Substitutions in a nanobody against SCO1

The target is the SCO1 protein of Acaryochloris thomasi.

Target sequence: MLSSQPVTSQISKPQLFWAVPAFSLQDQDQHTLRQKDLLGQVWVASFIYTSCPDVCPLITRQMAALRDALATSNLLGDSVRLVSFSVDPRRDTPSVLRRYAQDFDAENVQEWSFVTGKPAQMLQLLTEGFHLIVEPNVQAVSGEQSQTHSAATDEIAHSNRAMVIDRCGQVRAIHPVLDPERFRQLVTDLNSVVQEASDCAATVG

Starting nanobody, numbered sequentially along the chain: QVQLQESGGGLVQAGGSLRLSCAVSGITFSKYLMYWYRQAPGKQRELVAIITKSGTKYYADSAKGRFTISRDNTKNTVYLQMDNLKPEDTAVYYCNAWRGSRDYWGQGTQVTVSS

Structure prediction before any mutation:
Amino acid sequence: MLSSQPVTSQISKPQLFWAVPAFSLQDQDQHTLRQKDLLGQVWVASFIYTSCPDVCPLITRQMAALRDALATSNLLGDSVRLVSFSVDPRRDTPSVLRRYAQDFDAENVQEWSFVTGKPAQMLQLLTEGFHLIVEPNVQAVSGEQSQTHSAATDEIAHSNRAMVIDRCGQVRAIHPVLDPERFRQLVTDLNSVVQEASDCAATVG
Amino acid sequence: QVQLQESGGGLVQAGGSLRLSCAVSGITFSKYLMYWYRQAPGKQRELVAIITKSGTKYYADSAKGRFTISRDNTKNTVYLQMDNLKPEDTAVYYCNAWRGSRDYWGQGTQVTVSS
């Protein structure tokens, strides 16, 4: 359960990392999700792919634990939204993501979106917009050639981190979700951001 | 009451095979993701394999090519077929049924692989 206790140590000024850039992606219901559609909401980004050869479903399992805690605290959907970005959009089509979402009981797209898009657009968003590390796609690479543009089209961004994004589209917290201590810190930072005043429009005019 | 009962463990020679079973009662089995974990003495529990509600399978590196997870929703049972066993596969193997906040564990079954 998310803590209802005030977070006195982080309340006034959680970190400000960077702004999430504009994007236009497709969710598991084949509807378009744009970055501007998330403005005014706090949301948590995570990064997954459904054909991961190892522990990646544990990331989604941790995000499901966060989803349940948010639901118990009456924050899910209206106050806080979850968005999981595919790092392998060639394999993760909307229908594949819908099946994956169903496996985690994440069938309400307004509460938890799983998004995909064109491979080059997604790779650029994940690396330049979310600052993820690029790695070779071990499932796609079978030859010795890891080379320039083949590596670029066969590369995926990789991260076991989740990011808290405030109502103004700014990344405020970044934590690996498979580390229990850091997951607790993510929840603490999320609570702090949810409690912030929502006045970013006043400064931008 | 929710019960997960593993079986099929035992002593086996290196290179041999075992099939673990986990019979599940007290839940709607078809709605749960099923996991196999293992824990060797003095080590942390580690993931071995996952099978989702839709039948998608995931394997840890140590299990790939040697282990196969499967499920039978009519028998409320998940299986782990372990082939080409190695001494480092010696561990207690645990069955785990998961659905969001619902997280149930079996008591484990010992697998011992002699060299």
């Amino acid at each position: 359960m998310l803590s209802s206790q005030p977070v006195t140590s982080q309340i006034s000024k959680p970190q400000l990392f960077w702004a999430v850039p504009a994007f236009s992606l497709q969710d598991q219901d084949q509807h378009t999700l744009r970055q501007k559609d998330l403005l005014g909401q706090v949301w948590v980004a995570s990064f997954i792919y459904t054909s991961c050869p190892d522990v990646c479903p544990l990331i989604t399992r941790q995000m499901a634990a966060l989803r349940d805690a948010l639901a118990t605290s009456n924050l899910l959907g209206d106050s806080v939204r979850l968005v999981s970005f595919s790092v392998d959009p060639r394999r993760d089509t909307p229908s594949v993501l819908r099946r994956y979402a169903q496996d985690f009981d994440a069938e309400n797209v307004q509460e938890w979106s799983f998004v995909t898009g064109k491979p080059a657009q997604m790779l650029q968003l994940l690396t330049e917009g979310f600052h993820l590390i690029v790695e070779p796609n071990v499932q796609a690479v079978s030859g010795e050639q890891s080379q320039t543009h083949s590596a670029a089209t066969d590369e995926i961004a990789h991260s076991n981190r989740a990011m808290v994004i405030d109502r103004c589209g700014q990344v405020r917290a970044i934590h690996p979700v498979l580390d229990p201590e850091r997951f607790r810190q993510l929840v603490t930072d999320l609570n702090s951001v949810v409690q912030e005043a929502s006045d970013c429009a006043a400064t931008v005019g | 009451q929710v019960q997960l009962q593993e079986s099929g463990g035992g002593l086996v020679q290196a290179g041999g095979s075992l099939r673990l079973s986990c019979a599940v009662s007290g839940i709607t089995f078809s709605k749960y993701l099923m996991y196999w974990y293992r824990q060797a003495p003095g080590k942390q529990r580690e993931l071995v394999a996952i099978i989702t509600k839709s039948g998608t399978k995931y394997y840890a590196d140590s299990a790939k090519g040697r282990f196969t997870i499967s499920r039978d929703n009519t028998k409320n049972t998940v299986y782990l077929q372990m082939d080409n066993l190695k001494p480092e596969d010696t561990a207690v193997y645990y069955c785990n049924a998961w659905r969001g906040s619902r997280d149930y564990w079996g008591q484990g079954t010992q697998v011992t692989v002699s060299s």

All structures and outcomes here are computed rather than measured, and real binding may differ.

1. The D103N mutant scores above the starting design and becomes the template for further changes. The nanobody's Asp103, in CDR3, forms a salt bridge with Arg61 on a target helix, and asparagine replaces this with a hydrogen bond to the same residue. Giving up a charge pair is not an obvious gain, and the contacts alone do not explain it. One possibility is that a neutral amide is easier to accommodate near a target face carrying several aspartates.

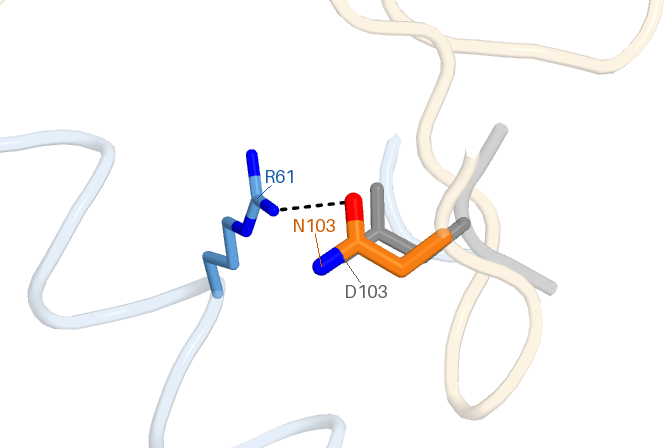
D103N beside the target's Arg61, with the old side chain in gray, the new one in orange and target residues in blue. Throughout, dashed lines are the polar contacts of just the one model drawn; the text follows the consensus of the predictions, so the two can differ.

2. Y58M is far inferior by the score, so the template keeps its tyrosine. Tyr58, in CDR2, hydrogen-bonds to the backbone of the target's Thr50 and rests against that residue, Cys52 and Pro57. With methionine, the prediction finds no reliable placement for the nanobody, so there are no new contacts to interpret. A flexible side chain with neither ring nor hydroxyl is plausibly a poor stand-in for one that spans a target loop and the neighboring helix.

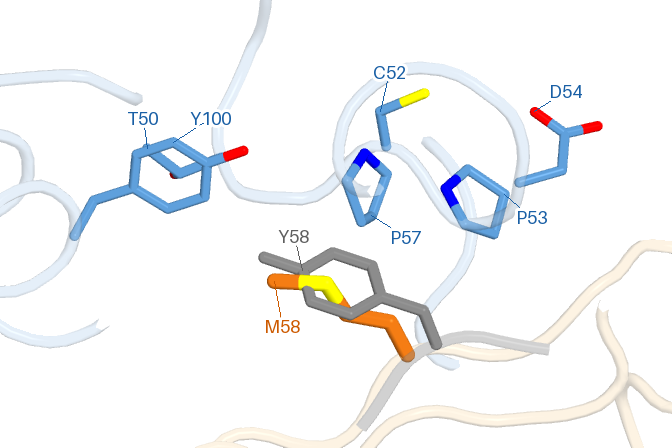
Y58M with the target's Thr50, Cys52, Pro53, Asp54, Pro57 and Tyr100.

3. The double mutant Y59I/N96E scores below the template, and neither substitution is kept. Tyr59, in CDR2, only grazes the target's Pro53 and Asp54, and isoleucine just brushes Pro53. In CDR3, Asn96 trades its hydrogen bond to the target's Arg61 for a glutamate salt bridge, while the nanobody's Asn103 loses its own bond to that arginine. An unfavorable approach between the nanobody's Asp61 and the target's Asp54 also disappears. The blame cannot be assigned to either substitution, but a new salt bridge and one less repulsion are evidently not enough.

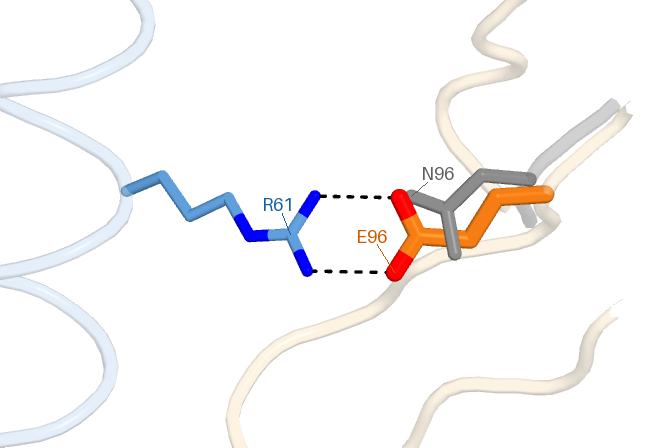
N96E next to the target's Arg61.

4. With T52V, the design falls far below the template in score, and the change is dropped. Thr52, in CDR2, both leans on the target's Asp103 and hydrogen-bonds to it. Valine has nearly the same shape and still touches the aspartate, but it has no hydroxyl to form the bond. The nanobody's Tyr58 also stops packing against the target's Thr50. The likely problem is that valine puts a methyl group beside a carboxylate without reaching anything new in return.

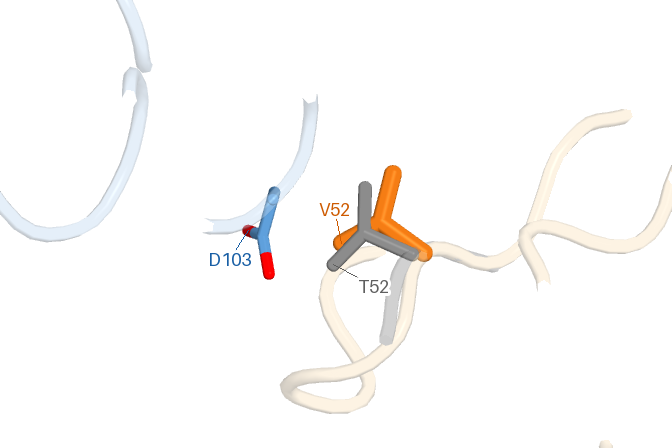
T52V alongside the target's Asp103.

5. T52L is superior by the score and is carried forward. Leucine also gives up the threonine's hydrogen bond, but it extends farther than valine, touching the target's Tyr100 as well as Asp103. Nearby, the nanobody's Ile50 picks up contact with the target's Val55, and Lys53 gains a backbone hydrogen bond to the target's Asp103. Together, the two mutants suggest that the hydroxyl at position 52 is dispensable if its replacement is long enough to pack against an aromatic ring on the target helix.

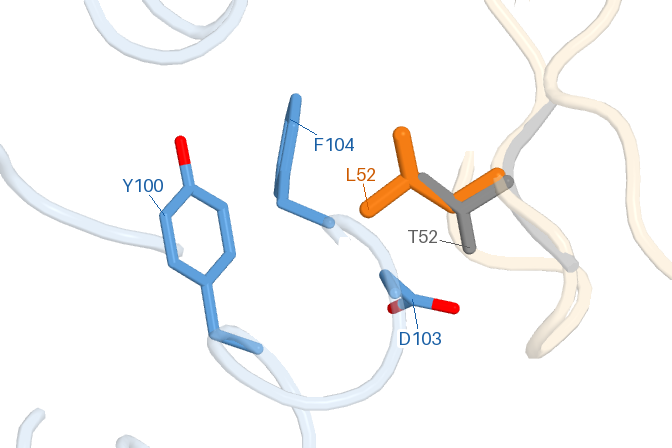
T52L with the target's Tyr100, Asp103 and Phe104.

6. W98V scores far above the template and takes its place. Trp98, in CDR3, lies across the target's Arg61, Ala64 and Phe104, whereas valine touches only Arg61. Farther along the loop, the nanobody's Ser101 gains a side-chain hydrogen bond to the target's Asp68, though Ile50 loses its contact with the target's Val55. A large gain from less packing may mean that the bulky indole keeps CDR3 from settling against the helix. A side chain that touches many residues does not necessarily fit well among them.

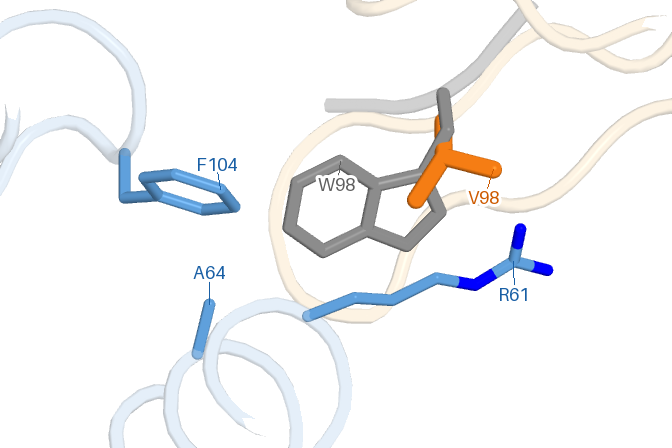
W98V with the target's Arg61, Ala64 and Phe104.

7. The N96R mutant proves far inferior by the score and is discarded. The template's Asn96 hydrogen-bonds to the target's Arg61, but the arginine version yields no trustworthy model of the complex. The substitution would put a long, positively charged side chain beside another one, so repulsion and crowding are reasonable suspects. Since the mutant containing Glu96 also lost ground, albeit alongside a second change, the small neutral amide remains the best-supported choice here.

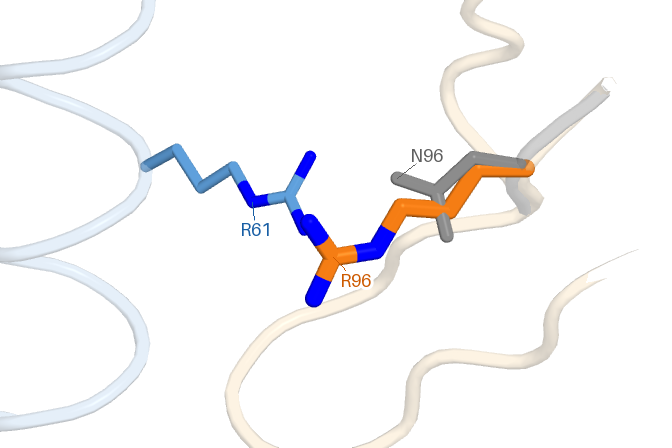
N96R overlaid on the template's pose, with the target's Arg61.

8. Combining two substitutions, L33N/S101R scores above the template, and both are kept. In CDR1, Leu33 packs against the target's Phe104, while asparagine instead hydrogen-bonds to the backbone of the target's Asp103. In CDR3, Arg101 loses the serine's side-chain bond to the target's Asp68 but retains the backbone one, and it lies along Ala65, Asp68 and Ala69 of that helix. The nanobody's Ile50 also regains the target's Val55. Either the new polar bond or the wider packing could be responsible, and this mutant alone cannot separate them.

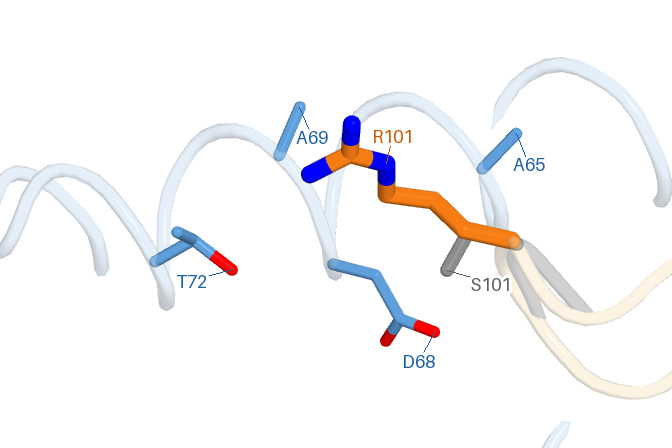
S101R with the target's Ala65, Asp68, Ala69 and Thr72.

9. L52R scores far below the template, which retains leucine. By this stage the nanobody's Leu52 is nestled against the target's Tyr100, Asp103 and Phe104. Arginine might seem a natural partner for the aspartate, yet the mutant cannot be placed on the target with any certainty. Probably a site bordered by two aromatic rings has little room for such a long side chain and is a costly place to bury its charge.

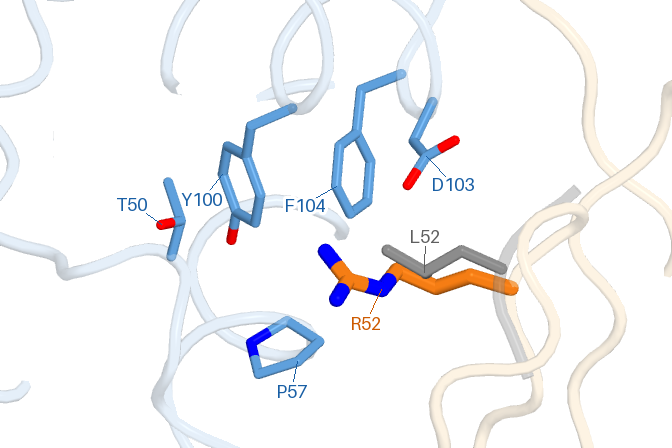
L52R with the target's Thr50, Pro57, Tyr100, Asp103 and Phe104.

10. The pair K53N/G100V is inferior by the score and is not adopted. Lys53, in CDR2, forms a salt bridge with the target's Asp105, hydrogen-bonds to the backbone of Gln102 and packs against the target's Asp103. Asparagine preserves only the packing. In CDR3, Gly100 merely skims the target helix, while valine contacts the target's Arg67 and Asp105 and makes a backbone hydrogen bond to the latter. Meanwhile, the nanobody's Arg101 loses touch with the target's Ala65 and Ala69. The missing lysine bonds, a shifted CDR3 or both could account for the decline.

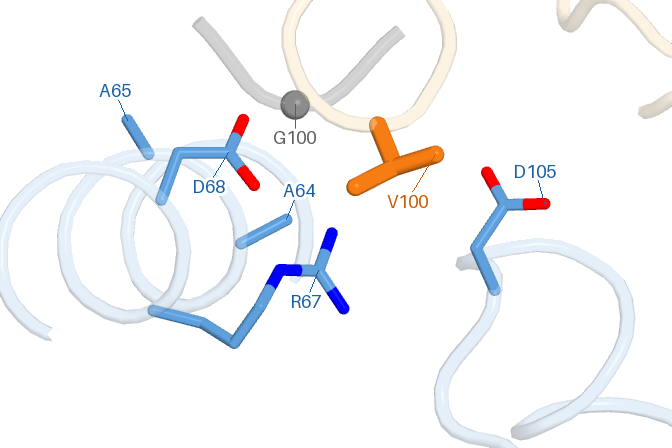
G100V with the target's Ala64, Ala65, Arg67, Asp68 and Asp105.

11. Y35W scores about level with the template, so tyrosine stays. Tyr35, in CDR1, sits against the target's Leu58 and Arg61. Tryptophan keeps both contacts and extends to Pro57, and the nanobody's Asn103 again hydrogen-bonds to the target's Arg61. This patch of helix appears to accept either aromatic side chain, with no clear reward for the larger ring.

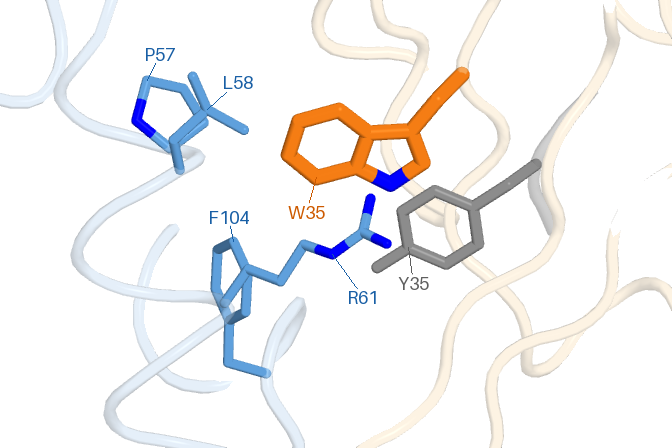
Y35W with the target's Pro57, Leu58, Arg61 and Phe104.

12. Y58L comes in below the template by the score and is set aside. Leucine keeps the tyrosine's contact with the target's Pro57 and adds Pro53, but it cannot hydrogen-bond to the backbone of Thr50. The neighbors shift too: the nanobody's Leu47 and Ile50 both lose the target's Val55, and Leu47 meets Asp54 instead. The nanobody's Asp61 no longer sits near that aspartate, but this relief does not rescue the mutant. With methionine also scoring lower, position 58 seems to need the tyrosine's ring, its hydroxyl or both.

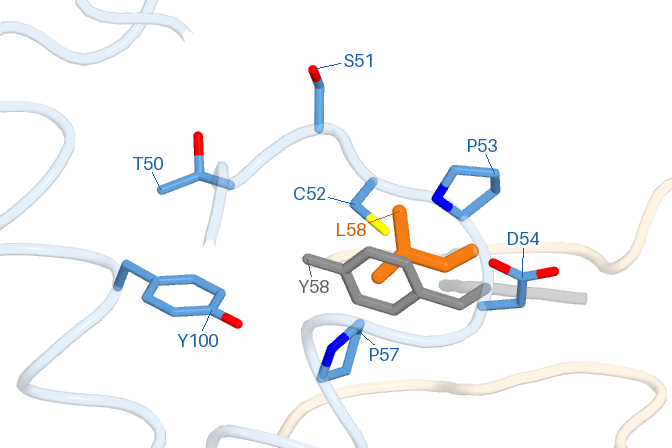
Y58L with the target's loop from Thr50 to Asp54, plus Pro57 and Tyr100.

13. V98L is far inferior by the score, and valine remains in the template. Both side chains pack against the target's Arg61. Elsewhere, the nanobody's Tyr58 regains contact with the target's Thr50, and Ile50 loses Val55. These small differences do not explain so large a drop. Leucine branches one carbon farther from the backbone than valine, which may be awkward in this space, but that is a guess.

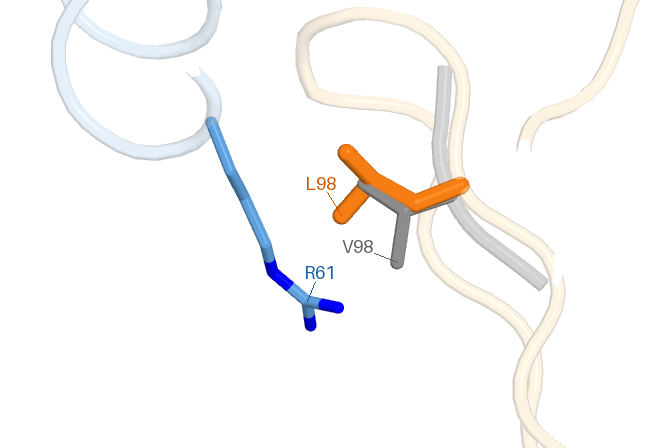
V98L beside the target's Arg61.

14. The reversion R101S leaves the score essentially unchanged, and the template keeps arginine. Serine gives up the packing on the target's Ala65 and Ala69 and restores a side-chain hydrogen bond to Asp68. The backbone bond to that aspartate is present either way. This mutant also isolates L33N from the earlier pair: because the advantage survives without Arg101, the nanobody's Asn33 probably supplies most of it, perhaps through its bond to the target's backbone.

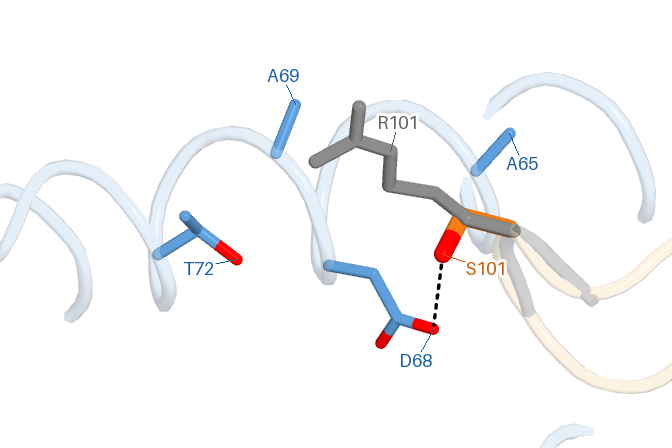
R101S with the target's Ala65, Asp68, Ala69 and Thr72.

15. V98Q scores on a par with the template and does not replace it. Glutamine packs against the target's Arg61, as valine does, and adds a hydrogen bond to its backbone. The nanobody's Asn103 also recovers its bond to that arginine. Glutamine is no smaller than leucine, so size alone cannot explain the results at position 98. Its unbranched stem and extra hydrogen bond may let it fit where leucine and tryptophan fare poorly.

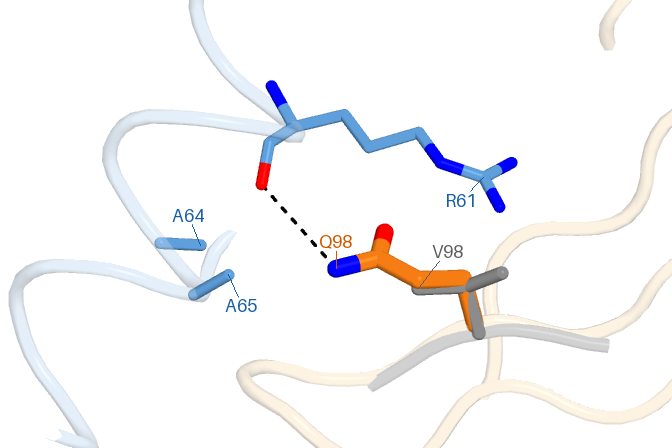
V98Q with the target's Arg61, Ala64 and Ala65.

The best design overall is the template established by mutant 8, carrying L33N/T52L/W98V/S101R/D103N. It scores far above the starting nanobody, and its interface is predicted with confidence.

Final sequence: QVQLQESGGGLVQAGGSLRLSCAVSGITFSKYNMYWYRQAPGKQRELVAIILKSGTKYYADSAKGRFTISRDNTKNTVYLQMDNLKPEDTAVYYCNAVRGRRNYWGQGTQVTVSS

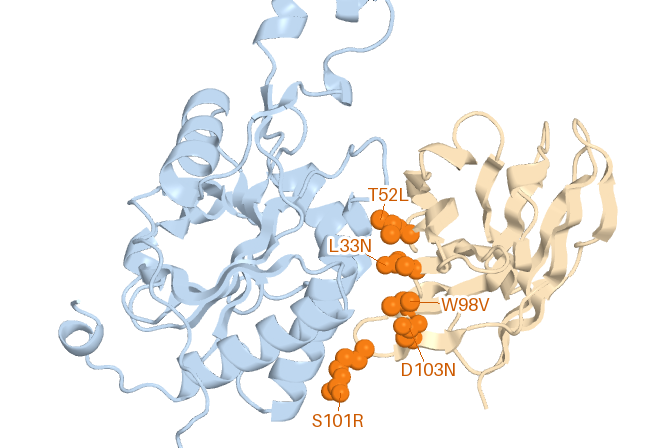
The whole final complex, with the target in pale blue, the nanobody in pale orange and the side chains that differ from the start as orange spheres.

So what does SCO1 want from a binder? Around the target's Tyr100, Asp103 and Phe104, the predictions favor leucine at nanobody position 52 and probably a hydrogen-bonding asparagine at 33. The nanobody's Ser54 also bonds to that aspartate, while Lys53 and Arg99 pair with the target's Asp105, though none of these three was changed alone. At the target's Thr50 and Pro57, the predictions favor tyrosine at position 58, with the nanobody's Leu47 and Ile50 providing nonpolar cover for the target's Val55 and Leu58.

Around the target's Arg61, the modelled preference is for neutral partners: asparagine at nanobody positions 96 and 103, valine or glutamine at 98, and tyrosine or tryptophan at 35. Position 101 accepts serine or arginine, each bonding through its backbone to the target's Asp68. The predictions argue against arginine at 52 or 96, valine at 52, leucine or tryptophan at 98, and methionine or leucine at 58. On this surface, an extra contact or salt bridge is not by itself a reason to expect tighter binding.